Substitutions in a minibinder against a bacterial COQ10 START domain protein

The target is a bacterial coenzyme Q-binding protein COQ10 START domain-containing protein.

Target sequence: MPQAQRTEVWNAPIETVFHVLQDYDSYPEFVDGCSSTKVLSKDESGAEVEFGINLIKKFKYILELKHNQPNEITWSFKSGDIFKKNEGHWKLKDLGEGKTEVNYALEVEIKGFAPKSMVNSLTEKNLPAMLKSYHDRCLNQ

Starting binder sequence: ETTIEANVRNLRKFYTLEELKNMTVDQIEQALVIAHIIYPEVPEDYYQRNLKRLAREVLREVRSQ

Folding the sequences together gives this model.
């Protein structure tokens, strides 16, 4: 069961939304908290990407992402700092008229001694701003 | 309220006193990083410069209680 899930309607066509979500090299330009990305491999079915985040300390981790263009991106944690589990999805539905329904889900477990309530507080705190950053990027395409 | 007291208060929202007492300095350090994201009490640069020291002081404070 995902710890965080949110559905929104974005004012962009589904192909634009999908492009933005998988434009991993650009994430440091617009995703709040993302300090670096390195695309280790990428093809039509997905990607392996190293993300860097700057949360008082710099953390790096690798996600394996699977693409079902234009409707879905899923990911799981491959290796790196901070996480025992990091998995989730983007699910996109074309609503027509330049609008897309966007469903985001995230489930994380953190290495060490982090209670579930703390992880939930962390994810709930950051989710609206993160989604706004992606939506704004779509609007400026 | 001191910086140490504020950090203990924020950690106590997620951990019991006994749990905190039994943590290592490294575990307290990680908990402080996460708690700061949730409840920013001091400027980030202060945490960056002082994180290990804060972790040791928080642990000492908790164990004195």
């Amino acid at each position: 069961m995902p710890q965080a899930q949110r559905t929104e309607v974005w004012n962009a066509p589904i192909e634009t939304v999908f492009h933005v979500l998988q434009d991993y090299d650009s994430y440091p330009e617009f995703v709040d908290g993302c300090s670096s990305t390195k695309v280790l491999s990428k093809d039509e079915s997905g990607a392996e990407v190293e993300f860097g985040i700057n949360l008082i300390k710099k953390f790096k981790y690798i996600l394996e992402l699977k693409h079902n263009q234009p409707n879905e991106i899923t990911w799981s944690f491959k290796s790196g700092d901070i996480f025992k589990k990091n998995e989730g999805h983007w699910k996109l539905k074309d609503l027509g008229e330049g609008k897309t329904e966007v469903n985001y889900a995230l489930e994380v477990e953190i290495k060490g001694f982090a209670p579930k309530s703390m992880v939930n507080s962390l994810t709930e705190k950051n989710l609206p701003a993160m989604l706004k950053s992606y939506h704004d990027r779509c609007l400026n395409q | 309220e001191t910086t140490i007291e504020a950090n203990v208060r924020n950690l106590r929202k997620f951990y019991t006193l006994e749990e905190l007492k039994n943590m290592t300095v490294d575990q307290i350090e990680q908990a402080l990083v996460i708690a700061h994201i949730i409840y920013p009490e001091v400027p980030e640069d202060y945490y960056q410069r002082n994180l290990k020291r804060l972790a040791r002081e928080v642990l000492r404070e908790v164990r004195s209680q």

All structures and binding effects described here are predicted by computation, and none has been measured.

The first variant changes binder Gln48 to Glu, and predicted binding is unchanged from the starting design, which serves as the reference until a variant improves on it. Position 48 lies in helix 4 and rests against target Ile56 with either residue. The two side chains have nearly the same shape, and the added charge seems to matter little. Gln48 stays.

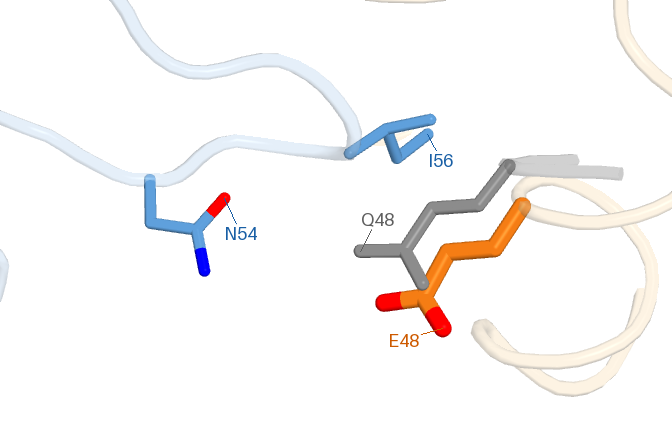
Binder Gln48 to Glu near target Asn54 and Ile56, with the old side chain in gray, the new one in orange and target residues in blue. Dashes in these pictures mark polar contacts in a single prediction; the text counts only contacts that most of the models share.

Changing Leu11 to Ala in helix 1 reduces predicted binding. The leucine only grazes target Met118, yet the alanine variant cannot be placed on the target with confidence. So light a contact hardly explains the loss, and one possibility is that Leu11 helps hold the binder's own helices in position.

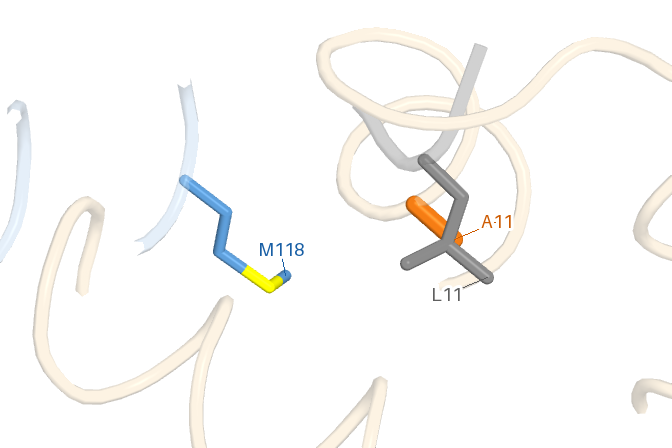
Binder Leu11 to Ala, shown with target Met118.

With Tyr47 to Met in helix 4, the design is predicted to bind better. Both residues lie against target Ile56, so the gain involves no new partner. A flexible, nonpolar methionine may fit around the branched isoleucine more comfortably than a rigid ring does. This variant becomes the reference.

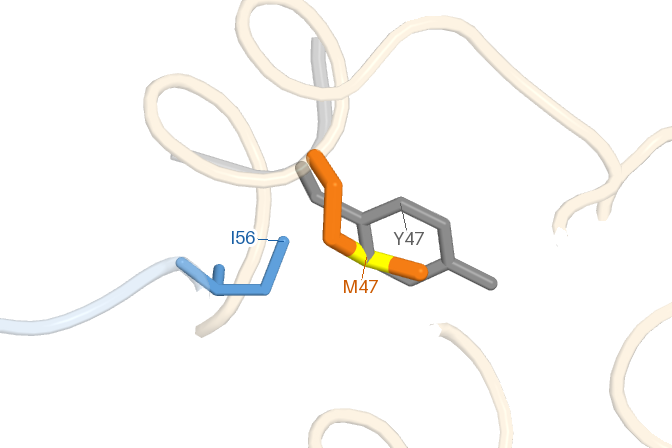
Binder Tyr47 to Met beside target Ile56.

Next comes Tyr15 to Glu, in the loop after helix 1, which is predicted to bind far worse. The tyrosine hydrogen-bonds to the backbone of target Phe113 and sits against Phe113, Pro115 and Met118. With glutamate, no reliable bound arrangement emerges. The likely cause is that a broad ring covering a hydrophobic patch has given way to a charged group that prefers water.

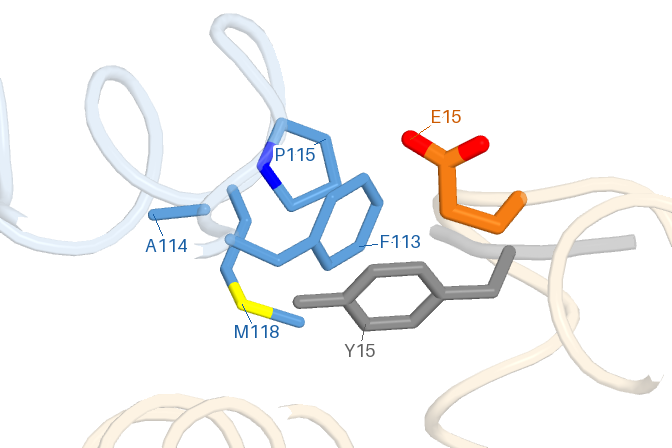
Binder Tyr15 to Glu with target Phe113, Ala114, Pro115 and Met118.

Substituting Phe14 to Asp in helix 1 sharply reduces predicted binding. In the reference, the phenyl ring lies along a target helix, touching Ser117, Met118 and Ser121. The aspartate variant has no dependable docked model, so its contacts are unknown, but a short, charged side chain is presumably unable to cover that surface.

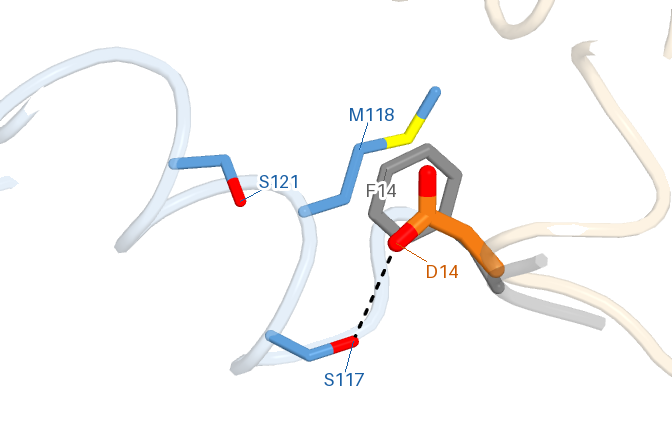
Binder Phe14 to Asp facing target Ser117, Met118 and Ser121.

Glu44 to Arg, in helix 4, leaves predicted binding about the same. Glutamate touches target Ile56, while arginine reaches both Leu55 and Ile56, and binder Gln48 gains a hydrogen bond to the Leu55 backbone. Neither the extra contacts nor the reversed charge brings a net benefit, so the reference keeps Glu44.

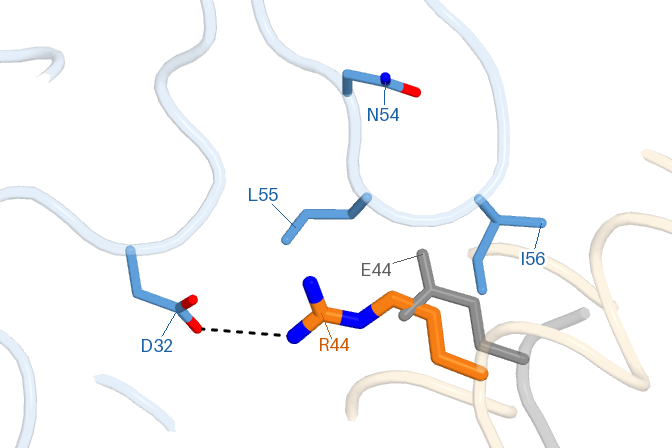
Binder Glu44 to Arg with target Asp32, Asn54, Leu55 and Ile56.

The variant carrying His36 to Lys in helix 3 is predicted to bind worse. Histidine leans on target Ile56, whereas lysine makes no lasting contact with the target. Binder Glu44 also loses its contact with Ile56, although Leu51 gains one. The compact ring appears to enclose the isoleucine better than a long chain with a charged tip.

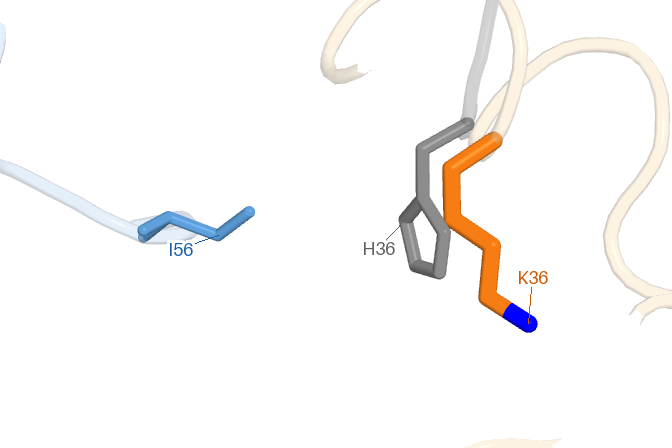
Binder His36 to Lys next to target Ile56.

Met23 to Ala, in the loop leading into helix 3, improves predicted binding. Methionine only brushes target Phe113, but the smaller alanine sits properly against it. Binder Gln27 and Ala31 now meet Phe113 too, and Gln30 gains a hydrogen bond to its backbone, while Glu19 loses its contact with that residue. Removing bulk seems to let the target's ring settle closer to helix 3. Ala23 joins Met47 in the reference.

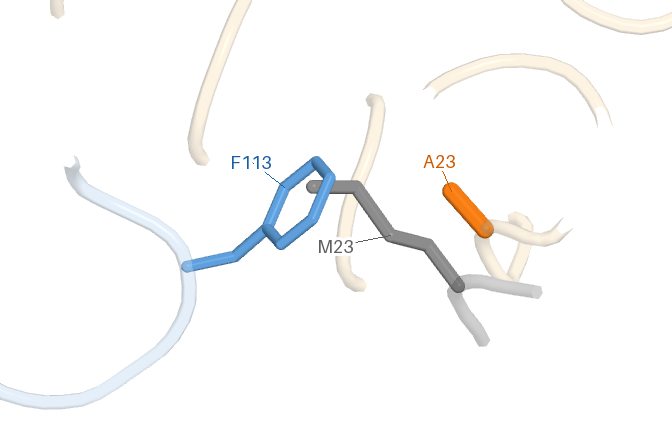
Binder Met23 to Ala beside target Phe113.

When Phe14 is changed to Ile, the design is predicted to bind far worse. The reference has its ring against target Ser117, Met118 and Ser121, while the variant yields no trustworthy complex. Since isoleucine is nonpolar, hydrophobicity alone is evidently insufficient here. The reach and flat face of an aromatic ring probably matter as well.

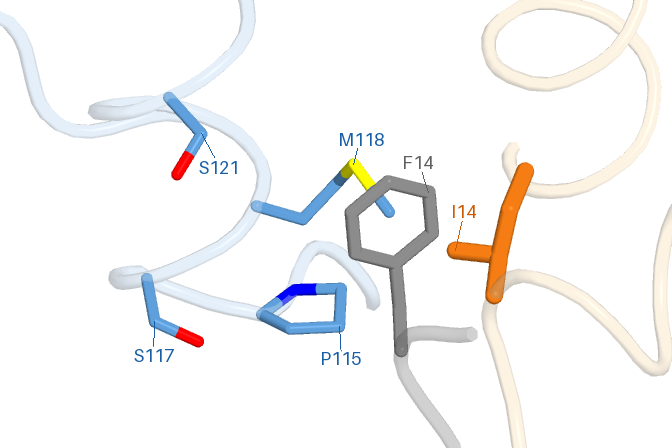
Binder Phe14 to Ile with target Pro115, Ser117, Met118 and Ser121.

Tyr15 to Asp greatly reduces predicted binding. As with glutamate at this loop position, the binder's placement becomes uncertain. Aspartate is shorter still, and it seems unlikely to replace either the tyrosine's hydrogen bond to the target Phe113 backbone or its nonpolar contact with Phe113, Pro115 and Met118.

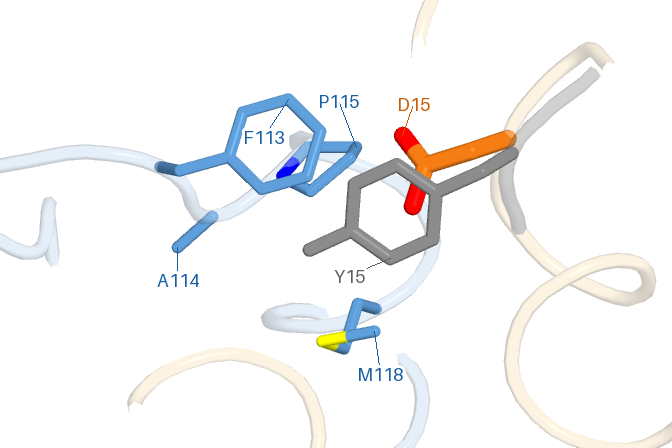
Binder Tyr15 to Asp near target Phe113, Ala114, Pro115 and Met118.

Predicted binding is reduced by Met47 to Ser in helix 4. Methionine reaches target Ile56, and serine keeps no stable contact. Binder His36 and Glu44 also come away from Ile56, and Ile34 from target Ile110, with only Leu51 gaining a contact on Ile56. The spread of these losses suggests that a sizeable nonpolar residue at 47 supports the packing around it.

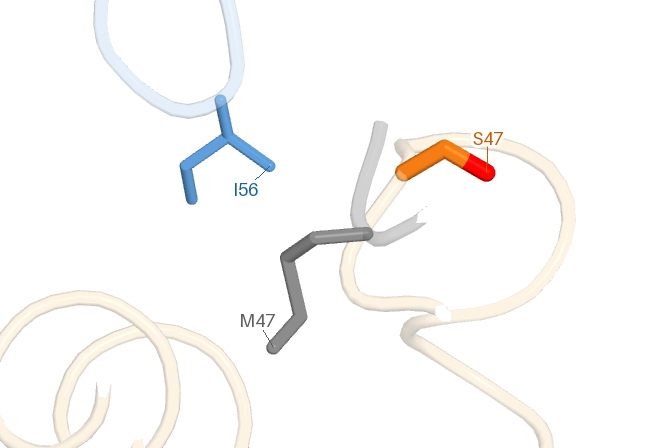
Binder Met47 to Ser, shown with target Ile56.

With Glu44 to Ser, predicted binding is essentially unchanged. The shorter serine only skims target Ile56, where glutamate rests against it. That contact therefore seems to contribute little, in contrast to the one at position 47, where serine is costly. The substitution is not kept.

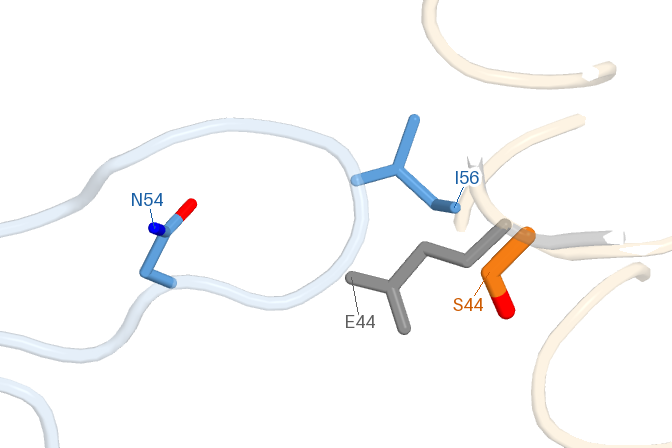
Binder Glu44 to Ser near target Asn54 and Ile56.

The Phe14 to Trp variant is predicted to bind about as well as the reference. Tryptophan covers the same target residues, Ser117, Met118 and Ser121, and adds a hydrogen bond to Ser121. Set beside aspartate and isoleucine, this supports a need for an aromatic ring. The added bond brings no clear gain, perhaps because it only replaces one to water, and Phe14 stays.

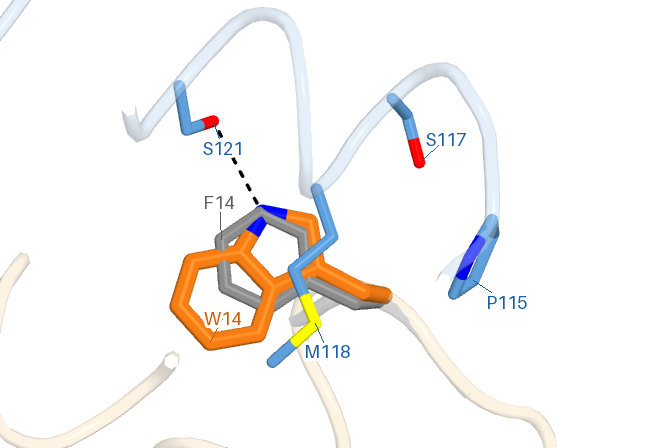
Binder Phe14 to Trp with target Pro115, Ser117, Met118 and Ser121.

Changing Gln48 to Tyr gives a design predicted to bind worse. Tyrosine still touches target Ile56, and binder Val33 gains a contact with target Phe59, but Met47 no longer reaches Ile56. The bulky ring may displace its useful neighbor, which would fit with glutamate, a residue of glutamine's size, being tolerated here.

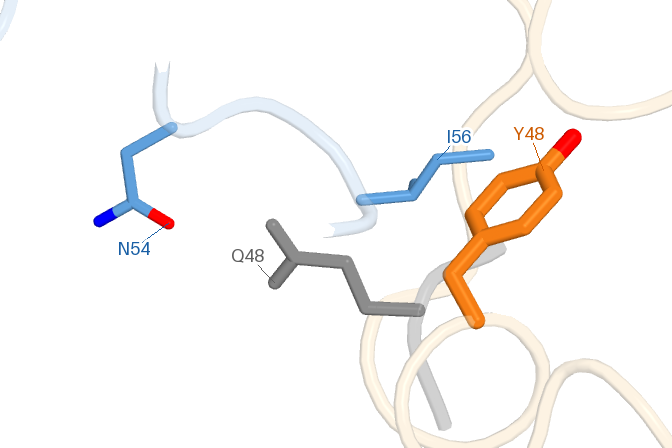
Binder Gln48 to Tyr beside target Asn54 and Ile56.

Ile37 to Ala, in helix 3, is predicted to bind better. Isoleucine presses on target Leu55 and Leu122, while alanine makes only glancing contact with those two and Lys125. In exchange, binder Val33 comes into contact with Leu55, and Gln48 forms a hydrogen bond to the backbone of target Ile56. The larger side chain may have been propping the surfaces apart. Ala37 is carried forward with Ala23 and Met47.

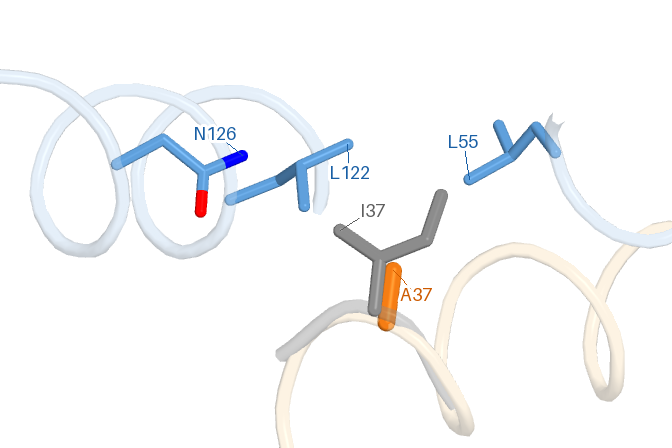
Binder Ile37 to Ala with target Leu55, Leu122 and Asn126.

On this new reference, Glu44 to Arg again leaves predicted binding unchanged. Arginine keeps the contact with target Ile56, and this time it also lies against Asn54 and hydrogen-bonds to its backbone. Binder Leu51 gains a contact with target Lys57. The cost of ordering a long, mobile side chain may offset these additions, and Glu44 is retained.

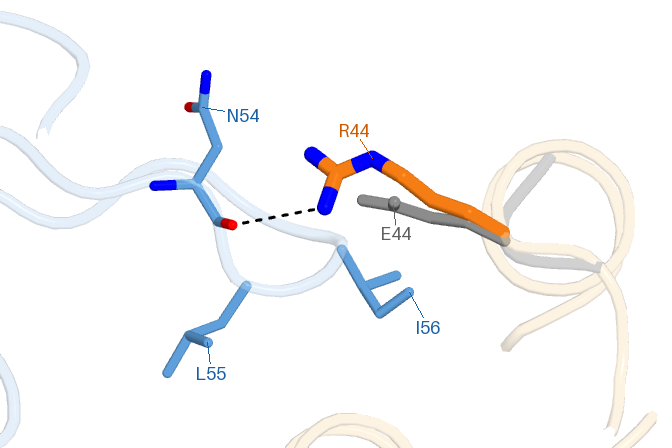
Binder Glu44 to Arg near target Asn54, Leu55 and Ile56.

Tyr15 to Met reduces predicted binding. Methionine preserves the contacts with target Phe113, Pro115 and Met118 but lacks the hydrogen bond to the Phe113 backbone, and binder Glu44 loses touch with target Ile56. The drop is smaller than with either acidic residue. This suggests that nonpolar coverage does part of the tyrosine's job, with its ring shape or hydrogen bond supplying the rest.

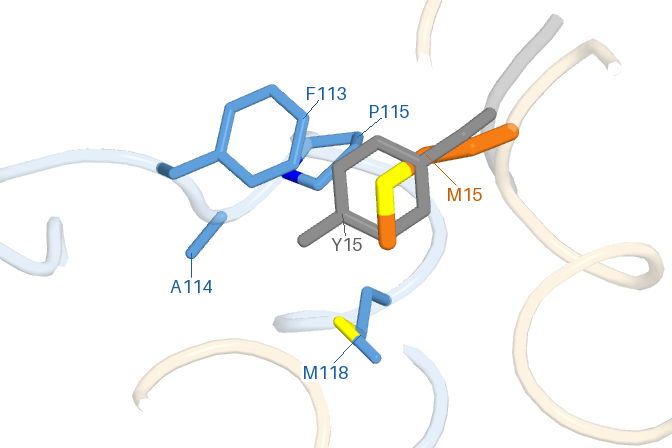
Binder Tyr15 to Met with target Phe113, Ala114, Pro115 and Met118.

Ile28 to Val in helix 3 makes no appreciable difference to predicted binding. Isoleucine scarcely reaches target Phe113, and valine has no persistent target contact. The contact between binder Glu44 and target Ile56 also disappears. Both seem peripheral, and the reference keeps Ile28.

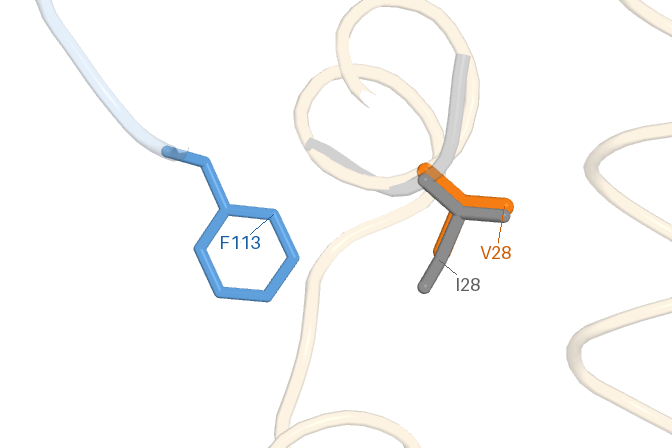
Binder Ile28 to Val near target Phe113.

The best design overall combines Met23 to Ala, Ile37 to Ala and Tyr47 to Met. It is predicted to bind far better than the starting design, and its interface is modelled with confidence.

Final binder sequence: ETTIEANVRNLRKFYTLEELKNATVDQIEQALVIAHAIYPEVPEDYMQRNLKRLAREVLREVRSQ

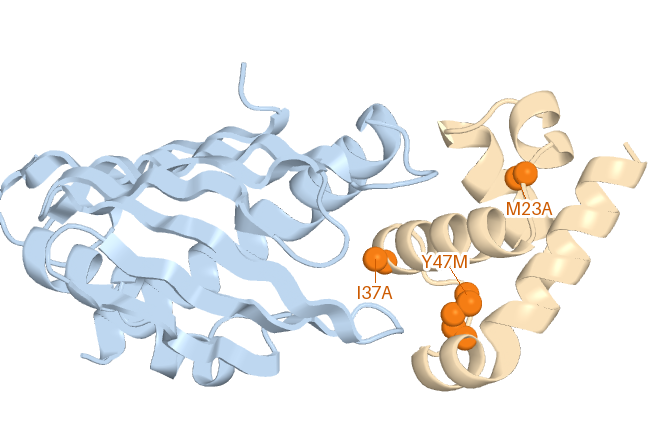
The final complex, with the target in pale blue, the binder in pale orange and the substituted side chains Ala23, Ala37 and Met47 as orange spheres.

The predictions favor a binder that covers two largely hydrophobic areas of this target. On the first, running from target Ile110 to Leu122, they call for an aromatic residue at binder position 14, either Phe or Trp, and for tyrosine at 15, which combines packing with a hydrogen bond to the target backbone. A small residue at 23 appears to let target Phe113 nestle against binder Gln27, Gln30 and Ala31, with Gln30 bonding to the backbone of target Lys111 and Phe113. Binder Ile34 and Ile38 add nonpolar contact in the model, though neither was varied.

The second area centers on target Leu55 and Ile56. Here the predictions favor methionine at binder position 47, histidine at 36, a residue of glutamine's size at 48 and a small alanine at 37. Binder Val33 touches both target residues, and Glu29 forms a salt bridge with the adjacent target Lys57. Position 44 accepts Glu, Arg or Ser, and position 28 accepts Ile or Val.

The changes to avoid most, by these predictions, are acidic residues at 14 or 15 and loss of the ring at 14. Ala at 11, Met at 15, Lys at 36, Ser at 47 and Tyr at 48 are also disfavored. Extra contacts do not by themselves improve predicted binding, and at 23 and 37 the favored side chain is the smaller one, apparently because it lets its neighbors reach the target.